# Mutating a minibinder against a Dyadobacter PIN domain protein

The surface this binder covered was mostly helical, with a patch of leucines and aromatic rings, a flatter stretch of alanines, and charged side chains around both. It belongs to a predicted nucleic acid-binding protein from Dyadobacter that contains a PIN domain.

Target sequence: MRLFLDTNALLDHALERQTGQPLEIAYILFKARKDQIPVFISPGSLYTFVYIMSKNGIRGKALCARLEAYLSFLNISISDKSVFTKGMAAGFKDLEDAFQYATALGEHCDYLITSNVADFEPFAENIRILTPSQFVIKTLHKKPGIDF

Starting binder, 75 residues: MKIFIEVLDEYEKTGDMGNATMFEQLLIAFSAHGAAETEEEKERYKRIVLDVIEKKIIKAGKKYYFIDEIKEYFN

This is the structural model for those sequences.
Amino acid sequence: MRLFLDTNALLDHALERQTGQPLEIAYILFKARKDQIPVFISPGSLYTFVYIMSKNGIRGKALCARLEAYLSFLNISISDKSVFTKGMAAGFKDLEDAFQYATALGEHCDYLITSNVADFEPFAENIRILTPSQFVIKTLHKKPGIDF
Amino acid sequence: MKIFIEVLDEYEKTGDMGNATMFEQLLIAFSAHGAAETEEEKERYKRIVLDVIEKKIIKAGKKYYFIDEIKEYFN
């Protein structure tokens, strides 16, 4: 099993954004490390991460430490010209989403994890598009909620 | 490069990792444990993971569905 994490899911975890599912993302990252499931992000996600974190006042050494933690276990996808060309041909309205989708396919990911399934699902083939909660429930068989 | 080690040193002194979120504090400590090169480092970082869980989650009255699994991982 190979997972792709979209840029917004990464940011939802990093900023605890409740418009996403940061708790479910935290669990996915824990399970992926425990069970040695590779998790991928696009190179473009790092540039967006730096920009958004900086706008939230997280800069310099503090930003590097947080990046180092993510990079210690996340895989940075390889995206060459053919990946971008395939992304452009996929029919997405948003080219950034198209590039992430094509990158996830190029890395042979089985799942693309996103809080916005509607942006990917109409165009997605050969990869399952799930929210963090859907992945936890359907694939990891864990019910979200109180755990004590 | 192990910049997160300096953040963990700060945590042991102050009980905080600068402005990192609780989920990030878990991630940093857990990543340090996975990257540890000696048994002493692994044990240190395991203790920090469990301390973050105890102080930032359990004592804060938060109930997350993965806490028992993290604790079991380190048993």

All structures and binding outcomes here came from a prediction model, and none was measured. Each candidate was made from the running best and compared with it.

1. The first candidate combined I3Y and Y65F. Binder Ile3 had rested on target Cys64, Ala65 and Glu68, and binder Tyr65 on a patch including target Leu23, Tyr27 and Val136. The modelled interaction got much stronger, and both mutations were kept. The new rings retained largely the same partners. Tyr3 may have covered its site more fully, or Phe65 suited its greasy surroundings better, but neither was tested alone.

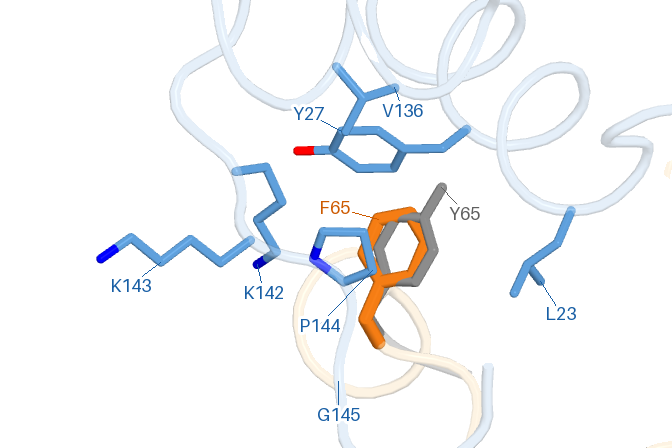
Y65F near target Leu23, Tyr27 and Val136, with the old side chain gray, the new one orange and target residues blue. Each close-up shows one of several predicted models, with close polar atoms joined by dashes; the text goes by what most predictions agree on, which may be fewer bonds.

2. Next came E6L and K62E. Binder Glu6 had formed a salt bridge with target Lys61, while binder Lys62 grazed target Glu16. The candidate ranked far worse and was dropped. Leu6 touched Lys61 without pairing its charge, and Glu62 made no lasting contact, perhaps repelled by Glu16.

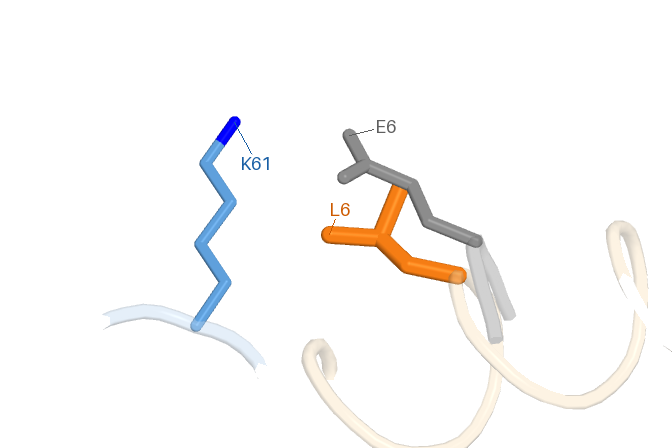
E6L beside target Lys61.

3. F23I and I28K altered the binder's second helix. Phe23 had nestled among target His13, Glu16, Pro22, Leu23 and Ala26, and Ile28 skimmed target Ala65 and Ala69. The pair came out far behind. No reliable complex was predicted; isoleucine's branching near the backbone or a charge facing alanines may have been responsible.

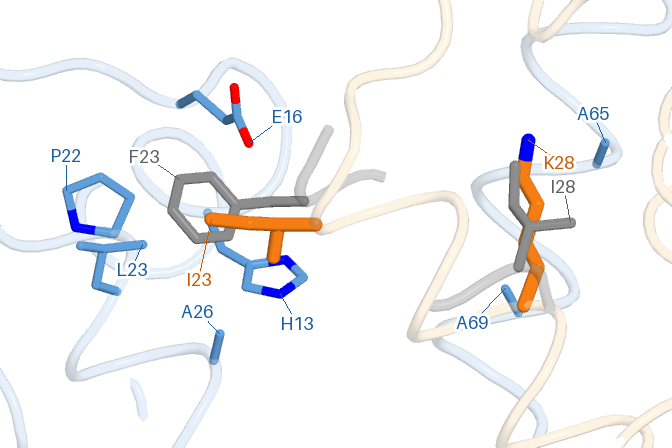
F23I and I28K near target His13, Pro22, Ala65 and Ala69.

4. Y64F accompanied E69L. Binder Tyr64 had touched target Leu23, while binder Glu69 hydrogen-bonded to target Tyr27 and paired with target Lys31 and Lys142. This was a poorer predicted binder. Leu69 still packed there but lacked those polar links, the likely cost, and Phe64 left Leu23.

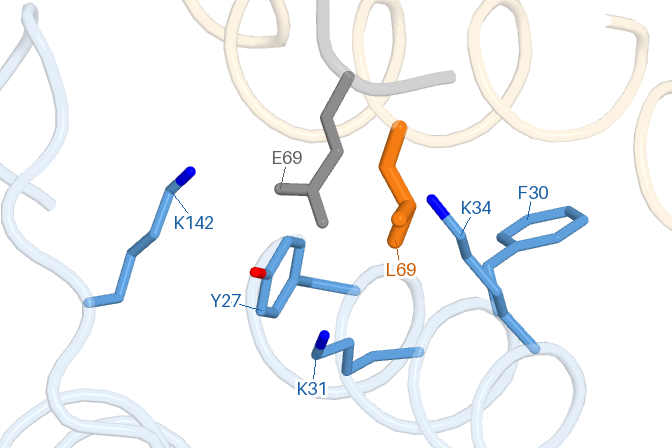
E69L among target Tyr27, Lys31 and Lys142.

5. This candidate carried Y3Q, L27W, Y64W and F66N. Binder Tyr3 had lain around target Ala65, binder Leu27 against target His13, Ala69, Tyr70 and Phe73, and binder Tyr64 and Phe66 on target Leu23. The modelled interaction got much weaker. Both tryptophans reached more residues, but Asn66 left target Leu23 and Tyr27. Crowding or the lost rings may have outweighed the added contact.

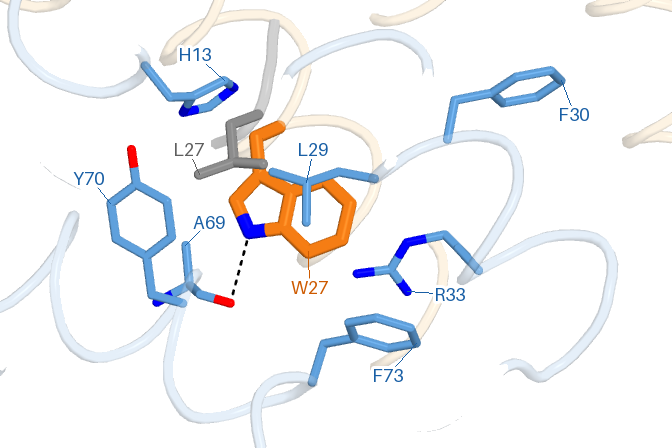
L27W amid target His13, Leu29, Tyr70 and Phe73.

6. F23L and E24I replaced the binder's ring beside target Pro22 and its salt bridge to target Arg66. The candidate came out ahead in the prediction and became the running best. Binder Leu23 kept most of the ring's contacts, and Ile24 lay against target Ala14, Arg66 and Tyr70. Nonpolar packing plausibly made up for the charge pair.

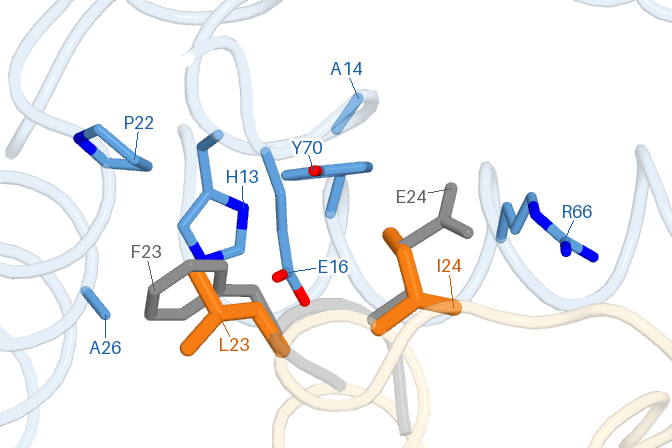
F23L and E24I near target Ala14, Pro22, Arg66 and Tyr70.

7. K2L and L23P changed binder residues that made backbone hydrogen bonds to target Glu68 and Glu16, respectively. Together they were expected to hurt badly. Both bonds disappeared, and Pro23 lost target Pro22 and Leu23. Proline has no backbone NH to donate, which probably loosened the hold on Glu16.

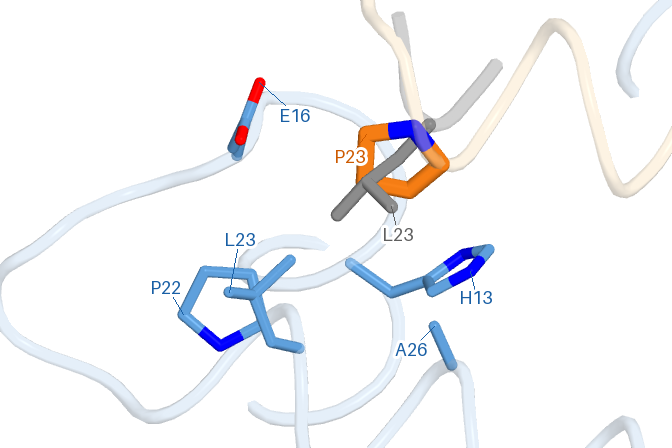
L23P beside target His13, Glu16 and Pro22.

8. F4M, M22I, L27Y and F30M came together. Binder Phe4 and Met22 had made backbone bonds to target Glu68 and Glu16, while binder Leu27 and Phe30 both touched target Phe73. The set ranked better and was carried forward. Met4 packed against target Glu68 and Ala69, and binder Tyr27 reached target Leu29, though Ile22 and Met30 made only glancing contact. The new packing may have helped, but no single mutation could be credited.

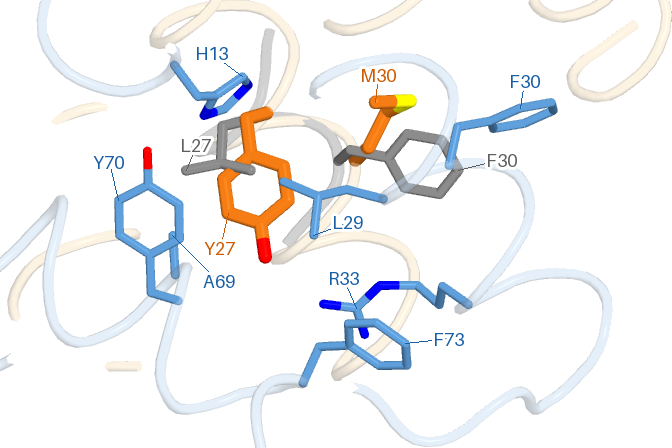
L27Y and F30M near target Leu29, Phe30, Tyr70 and Phe73.

9. Y64Q and E69D changed the binder's tyrosine on target Leu23 and shortened its acid between target Lys31 and Lys142. The modelled interaction weakened. Asp69 held target Tyr27 and Lys142 but lost Phe30 and Lys31, suggesting that reach mattered as well as charge. Gln64 found no stable partner.

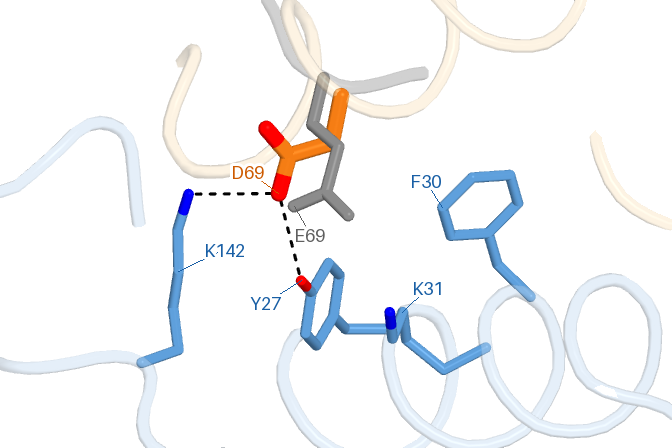
E69D among target Tyr27, Phe30, Lys31 and Lys142.

10. S31A and I70L affected binder residues resting on target Ala69 and Phe30, respectively. The ranking was essentially unchanged, and the running best stayed. Both replacements kept those contacts, probably because they were similar in size to the originals.

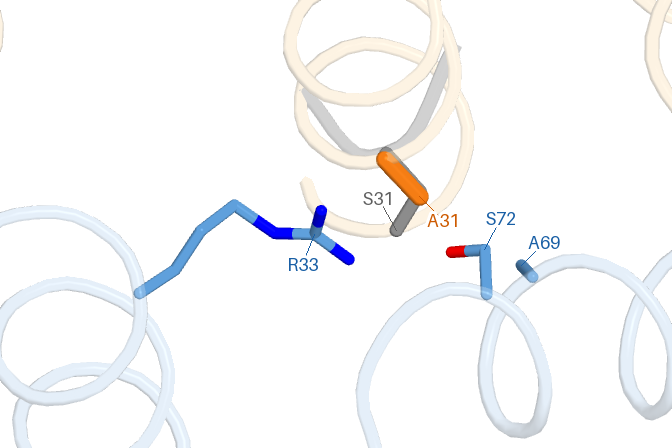
S31A near target Arg33, Ala69 and Ser72.

11. G34N and F74Y lay at the rim, where binder Gly34 had brushed target Arg33 and binder Phe74 target Phe30. The prediction came out about level, and neither was kept. Asn34 settled against Arg33 while Tyr74 stayed marginal, so the extra rim contact apparently added little.

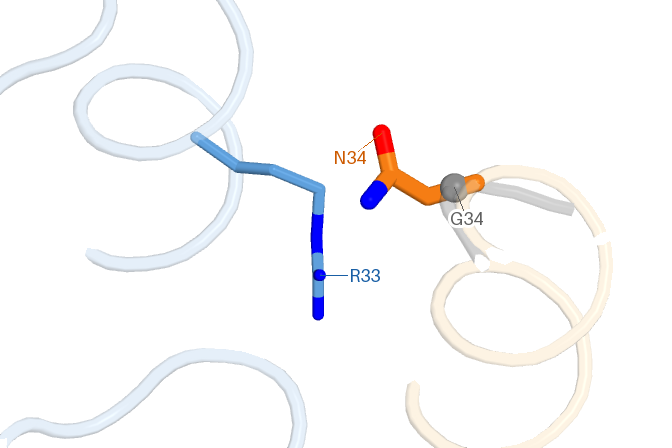
G34N beside target Arg33.

12. Y3S and I70T introduced small polar residues. Binder Tyr3 had spanned target Lys61, Cys64, Ala65 and Glu68, and binder Ile70 had leaned on target Phe30. The result was a far poorer predicted binder. It had no dependable placement, possibly because two separate sites lost packing at once.

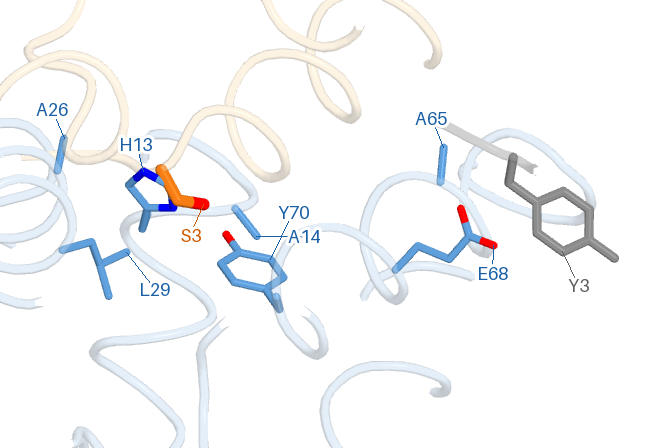
Y3S, laid onto the earlier design's pose, with target Ala65, Glu68 and Tyr70.

13. The next mutations were M4S, V7E, I24M and Y64L, at binder positions that had touched target Glu68, Ala65, Arg66 and Leu23, respectively. The candidate ranked about the same and was not adopted. Ser4 hydrogen-bonded to Ala65 and Glu68, Glu7 and Met24 kept their predecessors' partners, and Leu64 moved to target Phe148. These may have offset losses that included binder Glu6's salt bridge.

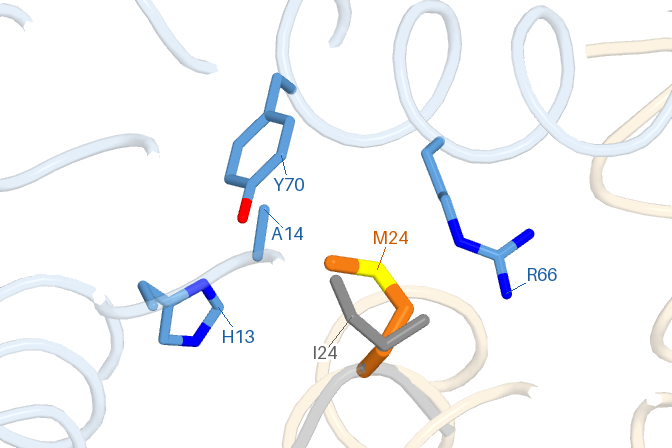
I24M near target Ala14, Arg66 and Tyr70.

14. E6Q, V7F, G34Y and E69F removed two acids and added three rings. Binder Glu6 and Glu69 had paired with target lysines, Val7 touched target Ala65, and Gly34 grazed target Arg33. This candidate fell far behind in the prediction. Without a trustworthy complex, lost charge pairs and crowding remained guesses.

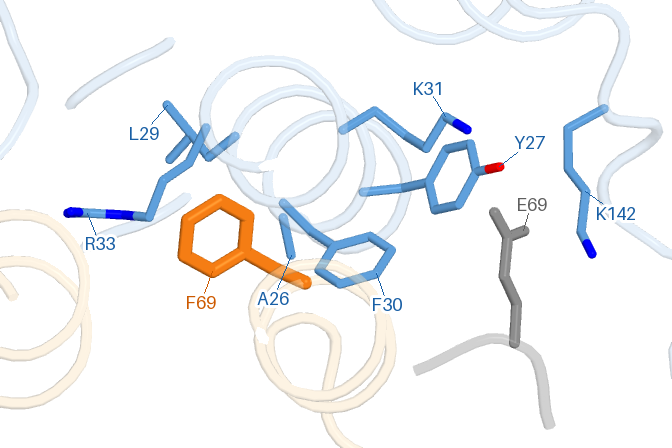
E69F, laid onto the earlier design's pose, with target Tyr27, Lys31 and Lys142.

15. M1R, A20E, S31Y and I67Y followed. Binder Met1 and Ala20 had lightly touched target Glu68 and Arg66, binder Ser31 sat on target Ala69, and binder Ile67 had no regular partner. The set ranked much worse. Arg1 made a backbone bond to Glu68, Glu20 paired with Arg66, and Tyr67 stayed unengaged. Tyr31 shifted to target Leu29, Arg33 and Phe73, perhaps too large for its old site, though the contacts gave no clear explanation.

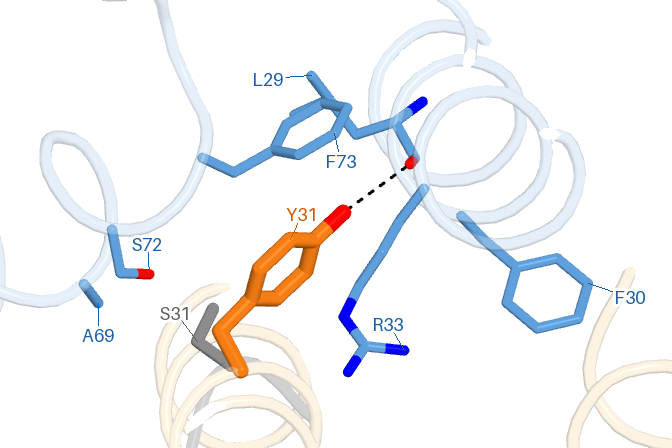
S31Y among target Leu29, Arg33, Ala69 and Phe73.

16. M4N was paired with F65V. Binder Met4 had touched target Glu68 and Ala69, while binder Phe65 lay among target Leu23, Glu24, Tyr27, Val136, Lys142 and Pro144. The modelled interaction got weaker. Asn4 preserved its contacts but Val65 reached only Leu23, making the missing ring the likelier cause.

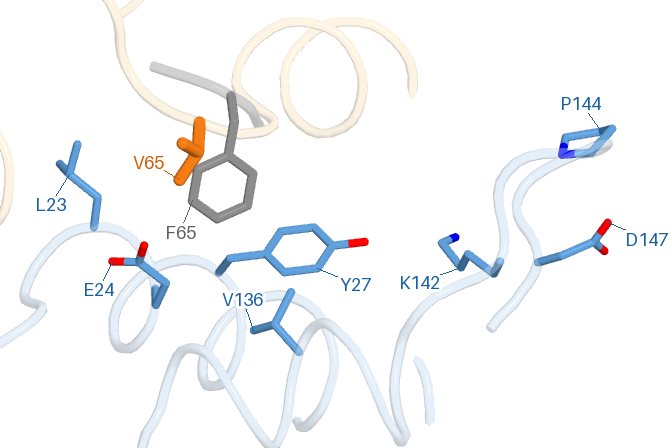
F65V near target Leu23, Tyr27, Val136 and Pro144.

17. F65R and I67K put positive charges in place of that same binder ring and the unengaged binder Ile67. They were expected to hurt greatly. No convincing bound arrangement emerged. Arginine probably suited the greasy patch beside target Lys142 poorly, and Lys67 may have disturbed the binder's own fold.

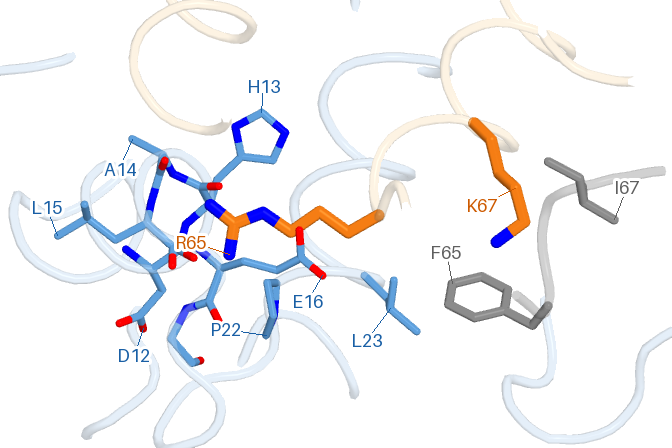
F65R and I67K, laid onto the earlier design's pose, with target Glu16, Pro22 and Leu23.

The overall best was candidate 8, a far better predicted binder than the start. It carried I3Y, F4M, M22I, F23L, E24I, L27Y, F30M and Y65F.

Final sequence: MKYMIEVLDEYEKTGDMGNATILIQLYIAMSAHGAAETEEEKERYKRIVLDVIEKKIIKAGKKYFFIDEIKEYFN

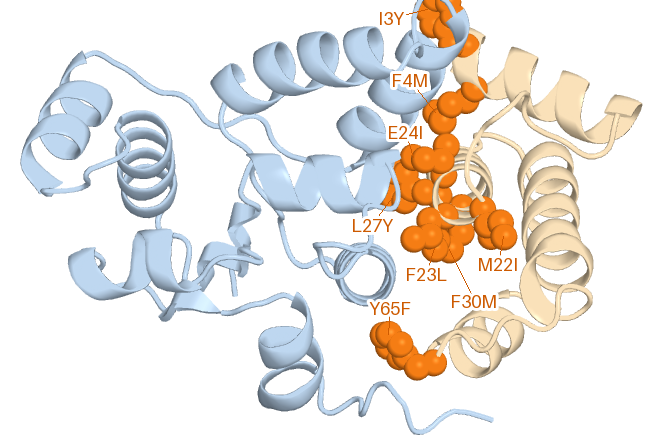
The final complex, with the target pale blue, the binder pale orange and side chains that differ from the start as orange spheres.

Because mutations came in groups, the preferences at each position are inferences. The predictions favored aromatic rings at binder positions 3 and 65: tyrosine over target Cys64 and Ala65, and phenylalanine among target Leu23, Tyr27 and Val136. In the binder's second helix they favored Leu23, with its backbone bond to target Glu16, nonpolar isoleucine or methionine at 24, tyrosine at 27, and a small residue at 31. In its last helix they favored hydrophobic residues at 66 and 70, and a glutamate at 69 long enough to reach target Lys31 and Lys142.

Candidates fared worse in the predictions when they removed the rings at binder positions 3 or 65, replaced Glu6 or Glu69, or put proline at 23, lysine at 28 or bulk at 31. Simply touching more of the target was no guarantee of a better predicted binder.